A nanobody against a bacterial acetyltransferase

The site on this bacterial acetyltransferase posed a problem of mixed chemistry. Aromatic and aliphatic side chains lay among charged ones, on a surface built from helices, strands and loops. A binder had to cover the nonpolar parts without stranding polar groups that were otherwise satisfied by water.

The target sequence was: MFKIETNRLWLRDFQPSDVQSYVRFTANPDYQKYYSEEDCRREKSEFLANQFVVQARDVPRRKYQLAIIEKSSDQLIGTCGIRAENDNHASMGFGIAVEYQGIGYAFEAARSMICFGFQALGVYRIYAETLAANHSAVGLCERLGMHKEEHLIEHRFFKGCWWDTVVYALKRNE

The starting binder, a 113-residue nanobody, was: DVQLQASGGGSVQAGGSLRLSCVASQNVSDFFLTGWYRQVPGSQRERVALIITTLPMYAGSVEGRFTISRDNAKNSIYLQMNNLKPEDSAVYYCRAVDERDYWGQGTQVTVSS

Predicted structure:
């Protein structure tokens, strides 16, 4: 089993036993605030969690879609991922269950994933996409030292609104 | 509590060089991110050069002219600025990030044409 240790967390492969916990925390309406109606469906969350389990077995492995486990409680509290692409770029993403937000877990997980991407996967660019309105995610990207590369005006439509997408990135010098 | 003390700013003619220093109150290798940002009045602070863990990263506008380094024995982060241009004129702030986000007080760099 692949895993990364942080001060308060284990970042480890998803297991079949994690699927229902993932479905549960992604069903919270406050968690779903910045997701489309289609992405919030229970069936979609269940499908994604099962894909995370399957992807951990890929050879060669390019996708690290990990469970975030709080050491003190042994509870699944979120997910974080880094996904290598053909041109030595990687996308990064994370989600923290609502009751565990605001206490630095996302930063703790994300800094470890950034280090893993550059040092172990050897990518030269790590990027994250989020909505401009998601100020917590934007603030996290800036705290991680990422810079805004793109701002896509009225890029997505869901929940009766147009949403801007921002792309943040870290690049090694060439 | 971490304190960052920036120094080394000054006035220089275009084409000149300056070296900025930032002294931290603890070992600089303890931070996830250390580096330099700059700000002109009325604008947002912008990234200049960072070290993330051990990997240096530069803004495109300074690549090839500026070099970031650190000296763990002196708890210091340096920015060597060569071939300075008037558009490099700004207040330069050092930054360090671990569980918390720390900023130095800034040092003024002024490049005359």
């Amino acid at each position: 089993m692949f895993k990364i240790e942080t001060n308060r967390l284990w970042l480890r492969d998803f297991q079949p036993s994690d699927v229902q916990s993932y479905v549960r925390f992604t069903a919270n309406p406050d968690y779903q605030k910045y997701y489309s109606e289609e992405d919030c469906r229970r069936e979609k969350s269940e499908f994604l969690a099962n894909q995370f389990v399957v992807q951990a077995r890929d050879v060669p492995r390019r996708k690290y879609q990990l469970a975030i486990i709080e050491k003190s409680s042994d509870q699944l509290i979120g997910t974080c991922g880094i996904r290598a692409e053909n041109d030595n770029h990687a996308s990064m993403g994370f989600g923290i269950a609502v009751e565990y937000q605001g206490i630095g877990y996302a930063f703790e997980a994300a800094r470890s994933m950034i280090c893993f991407g550059f040092q172990a996967l050897g990518v030269y660019r790590i990027y994250a996409e989020t909505l401009a309105a998601n100020h917590s995610a934007v603030g996290l990207c800036e705290r991680l030292g990422m810079h805004k590369e793109e701002h896509l005006i009225e890029h997505r439509f869901f929940k009766g609104c147009w949403w801007d997408t921002v792309v943040y990135a870290l690049k090694r010098n060439e | 509590d971490v304190q960052l003390q920036a120094s080394g700013g000054g006035s220089v003619q275009a084409g000149g060089s300056l070296r900025l220093s930032c002294v931290a109150s603890q070992n600089v290798s303890d931070f996830f991110l250390t580096g330099w940002y700059r700000q002109v009045p009325g604008s947002q602070r912008e990234r200049v050069a960072l070290i993330i863990t051990t990997l240096p990263m530069y803004a495109g506008s300074v690549e090839g002219r500026f070099t970031i380094s650190r000296d763990n024995a002196k708890n210091s982060i340096y920015l060597q600025m060569n071939n300075l241009k008037p558009e490099d004129s700004a207040v330069y702030y050092c930054r360090a990030v671990d569980e918390r986000d720390y900023w130095g007080q800034g040092t003024q760099v002024t490049v005359s044409s």

Residues are numbered sequentially along each chain, not by an antibody scheme. All structures and effects on binding came from computation, not experiment.

At the start, the binder's Phe32, in CDR1, lay against the target's Phe107, Arg111, Ile114 and Leu144. In CDR2, Ile52 met the target's Leu170, Leu55 and Met57 shared its Phe118, and Tyr58 reached its Asn173. CDR3 hydrogen-bonded to the target's Glu142 and Arg143. Mutations were always made on the best design so far, called the working design.

For this binder, Arg95→Glu was predicted to hinder binding. Arg95, in CDR3, had donated a hydrogen bond to the backbone of the target's Glu142. Glutamate could not do that and would have brought negative charge toward an acidic residue. That was only a plausible cause, because the variant could not be placed reliably on the target. Arg95 stayed.

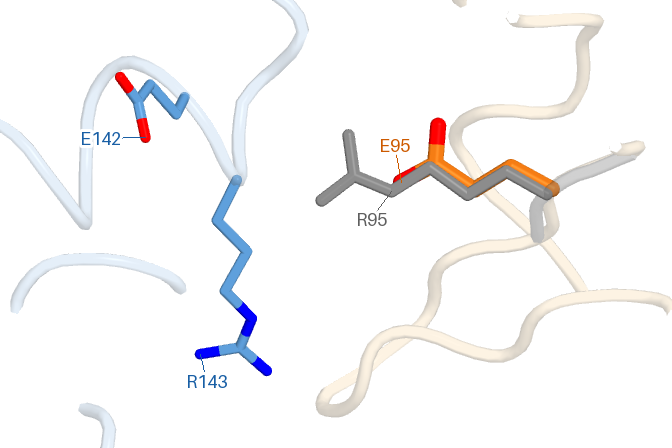
Arg95→Glu, overlaid on the earlier pose near Glu142 and Arg143, with the old side chain gray, the new one orange and target residues blue. Here and below, any dashes link polar atoms that lie close in one sampled model; the text counts only contacts that most of the models share.

On the matter of Leu33→Thr, predicted binding suffered. Leu33, in CDR1, had only grazed the target's Arg143, Leu144 and Gly145, and the variant had no trustworthy pose. Such light contacts did not explain the loss, although leucine may have supported the loop's shape. It was retained.

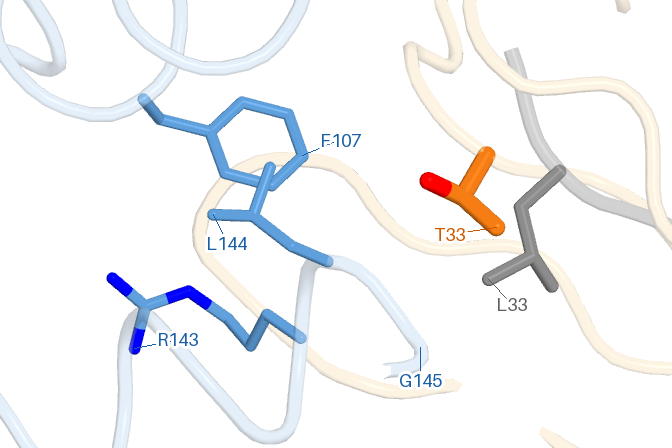
Leu33→Thr beside the target's Phe107, Arg143, Leu144 and Gly145.

The model said that Leu55→Gly + Tyr58→Phe + Arg95→Tyr weakened the interface. Again no dependable pose emerged. Glycine removed the side chain that had rested on the target's Phe118, and tyrosine replaced the arginine bonded to its Glu142. Phenylalanine could in principle have kept Tyr58's backbone bond to Asn173. The blame could not be divided, and all three were discarded.

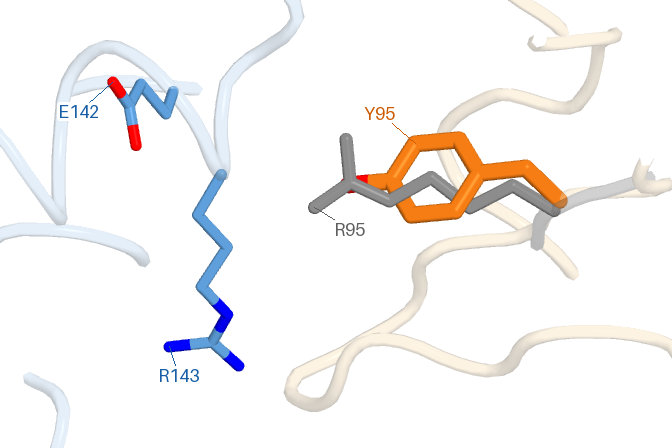
Arg95→Tyr, overlaid on the earlier pose near the target's Glu142 and Arg143.

The Thr53→Ala + Arg100→His variant probably bound better, by the model's estimate. Alanine in CDR2 touched the target's Cys115 as threonine had, and histidine in CDR3 brushed its Arg143 as arginine had. Less positive charge near Arg143 might have helped, but the contacts showed no clear cause and neither mutation was tested alone. Both entered the working design.

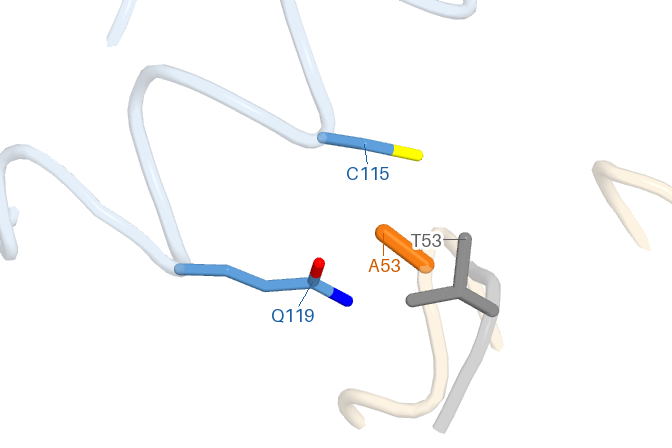
Thr53→Ala near the target's Cys115 and Gln119.

For predicted binding, Phe32→Trp was beneficial. In the working design, phenylalanine had contacted the target's Arg111, Ile114, Cys115 and Leu144. Tryptophan kept all of these, reached Phe107 and hydrogen-bonded to the backbone of Leu144, although the binder's Ala53 lost its hold on Cys115. The indole seemed to suit this patch by pairing a broader nonpolar face with an NH donor that phenylalanine lacked. Trp32 was carried forward.

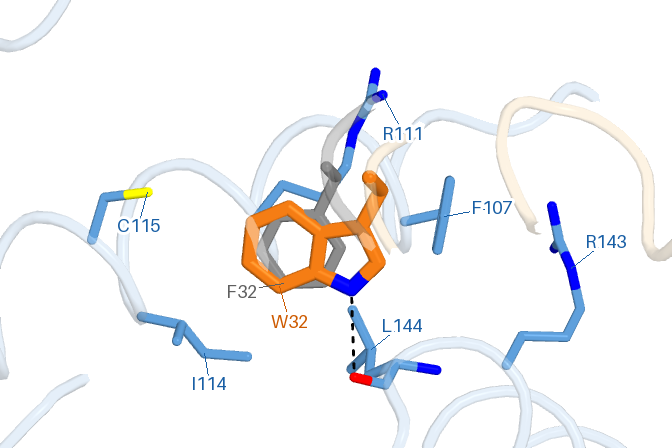
Phe32→Trp among the target's Phe107, Arg111, Ile114, Cys115, Arg143 and Leu144.

With Leu55→Met, the computed binding outlook was likely positive. Both side chains rested on the target's Phe118, so the gain involved no new partner. Methionine, unbranched and carrying a polarizable sulfur, may have fitted the aromatic ring more closely. It joined the working design.

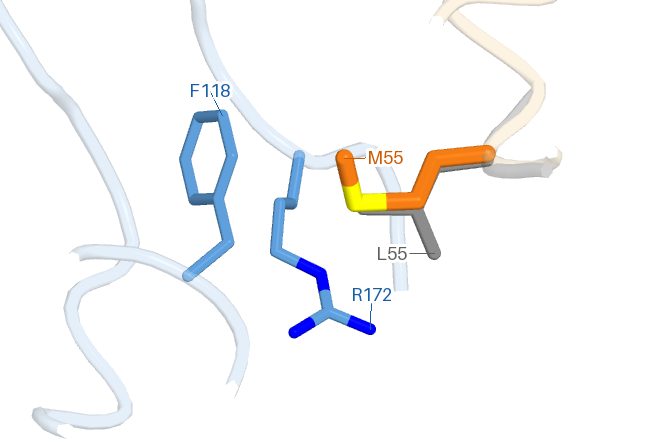
Leu55→Met beside the target's Phe118 and Arg172.

For this binder, Tyr58→Glu was expected to hinder binding. Glutamate kept the backbone hydrogen bond to the target's Asn173 and also packed against that residue, but it formed no salt bridge. Elsewhere, the binder's Ile52 lost contact with Gly145, and its framework Glu63 lost a hydrogen bond to Asn173. In this setting the new charge apparently earned too little to offset those losses, and Tyr58 stayed.

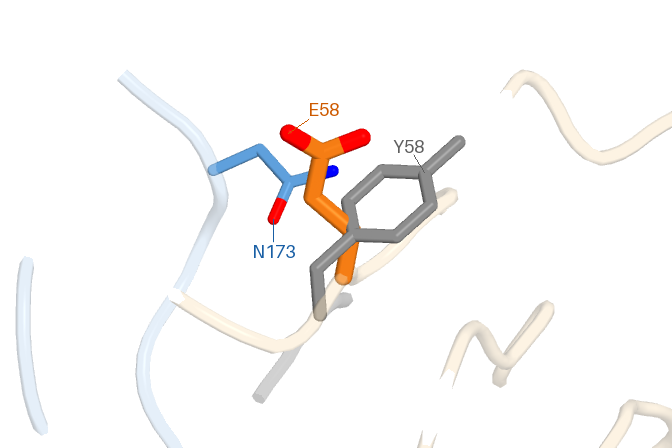
Tyr58→Glu beside the target's Asn173.

As for Met57→Arg, modelled binding suffered. Methionine had bridged the target's Phe118 and Leu170. Arginine kept Leu170, touched Glu174 and hydrogen-bonded to the backbones of Lys171 and Arg172, but it left Phe118. The binder also lost hydrogen bonds from Tyr58, Glu63 and Arg95, and its Glu99 came near the like charge of the target's Glu108. The new polar bonds seemed poor compensation for lost nonpolar packing and a disturbed interface. Met57 was kept.

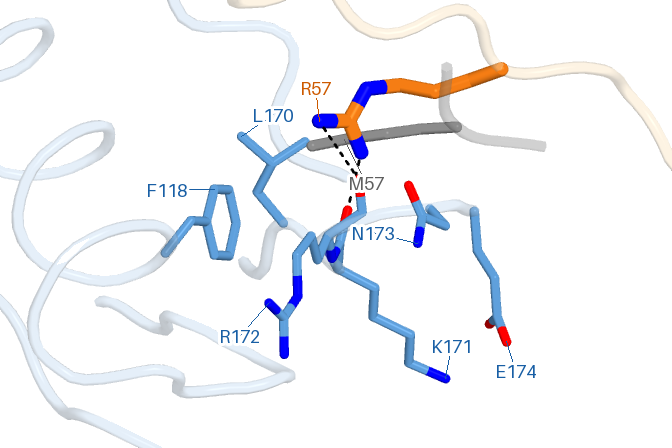
Met57→Arg with the target's Phe118, Leu170, Lys171, Arg172, Asn173 and Glu174.

The model said that Thr54→Asp + Tyr58→Glu + His100→Gly strengthened the interface. This time Glu58 packed against the target's Lys171, formed a salt bridge with it and paired with it backbone to backbone. The binder's Pro56 gained a main-chain hydrogen bond with Asn173, while Glu63 lost its bond there. Positions 54 and 100 made no steady target contact before or after. Since Glu58 alone had been unfavorable, one or both companions may have helped CDR2 settle into this arrangement. All three were carried forward.

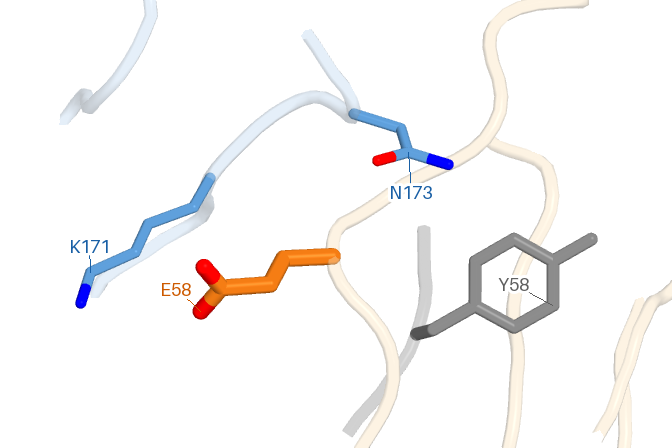
Tyr58→Glu near the target's Lys171 and Asn173.

The Ile52→Tyr + Glu99→Ser variant probably bound far worse, according to the calculation. Isoleucine had contacted the target's Gly145 and Leu170. Tyrosine kept Leu170 and hydrogen-bonded to the Leu144 backbone, while serine preserved position 99's backbone bond to Arg143. The binder's Asp54 and Met55 gained contacts along the helix spanning Ile114 to Gln119. However, its framework Arg47 left His147, Met57 left Arg172, and Glu58 lost its backbone pairing with Lys171. The bulky ring may have shifted CDR2, though its effect could not be separated from the serine's. Neither was kept.

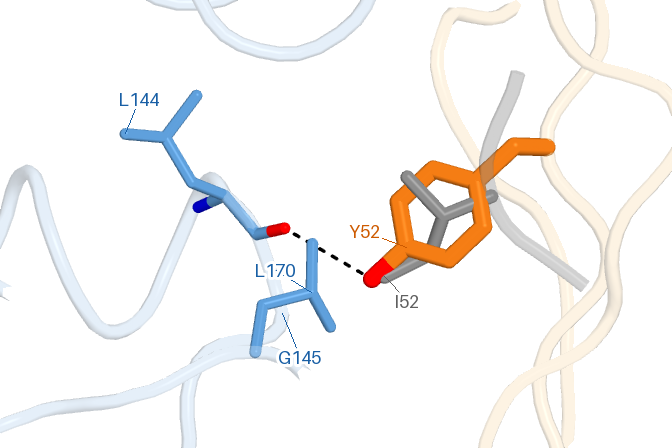
Ile52→Tyr beside the target's Leu144, Gly145 and Leu170.

For predicted binding, Ala53→Asn was inconsequential. Alanine had been only loosely in touch with the target's Cys115 and Gln119. Asparagine packed against Cys115 but gained no hydrogen bond, and the position appeared to have room for either residue. Ala53 remained.

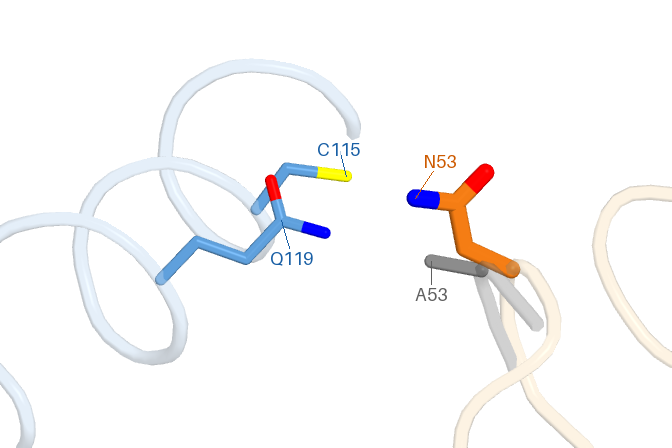
Ala53→Asn near the target's Cys115 and Gln119.

With Met55→Leu, the computed outlook was strongly negative. Leucine still met the target's Phe118, but the binder's Pro56 and Glu58 lost their backbone-to-backbone bonds, and Glu58 came away from Lys171. Both made other hydrogen bonds to Asn173 instead. The branched side chain may have seated the loop differently, so that its neighbors paid the cost. Methionine had now been preferred in two backgrounds, and it stayed.

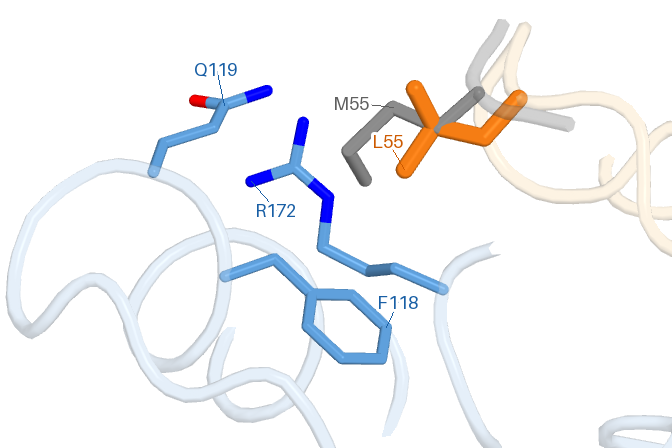
Met55→Leu with the target's Phe118, Gln119 and Arg172.

For this binder, Ile52→Leu + Glu58→Tyr + Gly100→Arg was predicted to hinder binding severely. Leucine kept the target's Leu170 but lost Gly145, tyrosine gave up every link to Lys171, and Arg100 found no steady partner. The binder's Arg47 left His147, and Pro56 lost its bond with Asn173. CDR3 gained contacts, with Val97 on the target's Arg143 and Glu99 on Phe107 and in a salt bridge with Arg8, but these apparently could not repay the losses. The working design was unchanged.

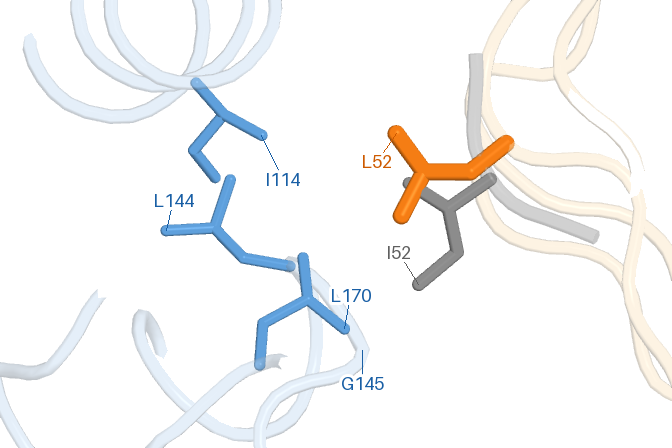
Ile52→Leu among the target's Ile114, Leu144, Gly145 and Leu170.

On the matter of Met57→Ser, predicted binding suffered badly. Methionine had spanned the target's Phe118, Leu170 and Arg172, whereas the short serine only skimmed Asn173. The backbone pairings of the binder's Pro56 and Glu58 disappeared, as did Arg47's contact with His147, although Val97 gained one with Arg143. Together with the arginine result, this suggested that position 57 needed both length and nonpolar character. Met57 was retained.

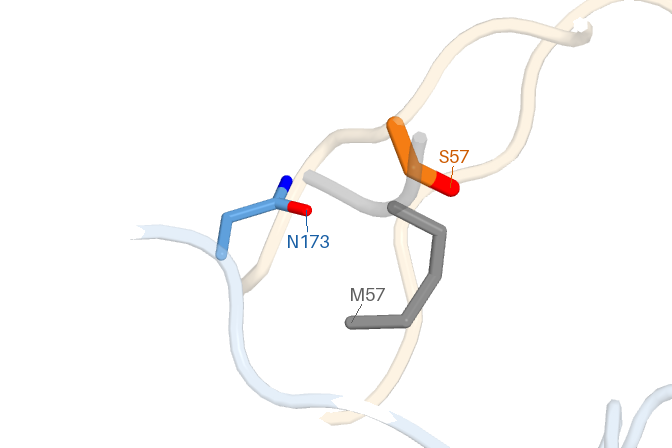
Met57→Ser near the target's Asn173, with the old binder overlaid on the new pose.

The model said that Ile52→Leu + Glu58→Tyr weakened the interface. Leucine again lost the target's Gly145, and tyrosine traded Lys171 for packing and a backbone bond at Asn173. The binder's Arg47, Pro56 and Met57 lost contacts with His147, Asn173 and Leu170, respectively, while Val97 gained Arg143. The two mutations could not be judged separately, and neither was adopted. The drop was smaller than when Gly100→Arg had accompanied them, suggesting that arginine there carried its own cost.

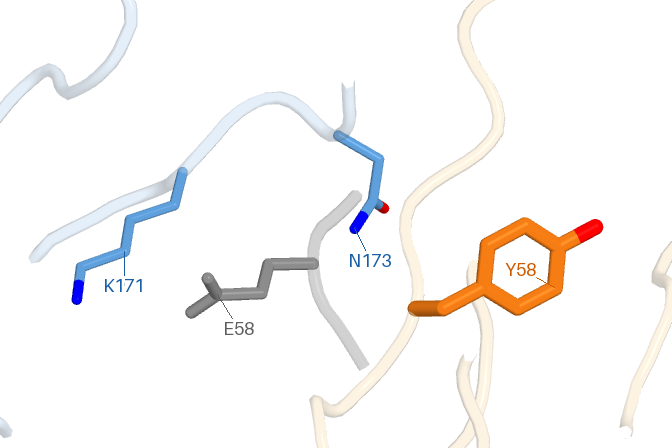
Glu58→Tyr near the target's Lys171 and Asn173.

The best design overall carried Phe32→Trp + Thr53→Ala + Thr54→Asp + Leu55→Met + Tyr58→Glu + Arg100→Gly. It had a confidently modelled interface and was predicted to bind far better than the starting nanobody.

Its sequence was: DVQLQASGGGSVQAGGSLRLSCVASQNVSDFWLTGWYRQVPGSQRERVALIIADMPMEAGSVEGRFTISRDNAKNSIYLQMNNLKPEDSAVYYCRAVDEGDYWGQGTQVTVSS

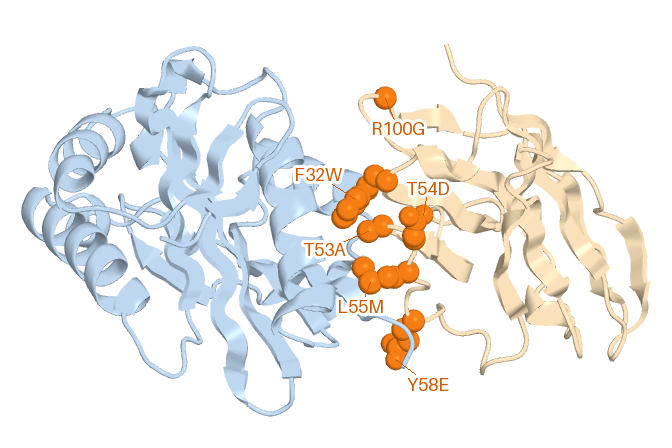
The final complex, with the target pale blue, the binder pale orange and side chains that differ from the start shown as orange spheres.

For this target, the predictions favored a large aromatic with a hydrogen-bond donor at binder position 32, covering the patch from Phe107 to Cys115 and bonding to the Leu144 backbone. They favored flexible, nonpolar methionines at 55 and 57 around the target's Phe118, and Arg95 as a donor to its Glu142 backbone. Glutamate at 58 was favored when it engaged the target's Lys171, which was seen only alongside Asp54 and Gly100. Position 53 tolerated alanine or asparagine. Ile52 was best left against the target's Gly145 and Leu170, though it was never changed alone.

The predictions argued against threonine at 33, leucine at 55, a short polar or charged residue at 57, an acid at 95 and probably arginine at 100. More generally, they disfavored new contacts gained at the expense of CDR2's backbone pairing with the target's Lys171 and Asn173.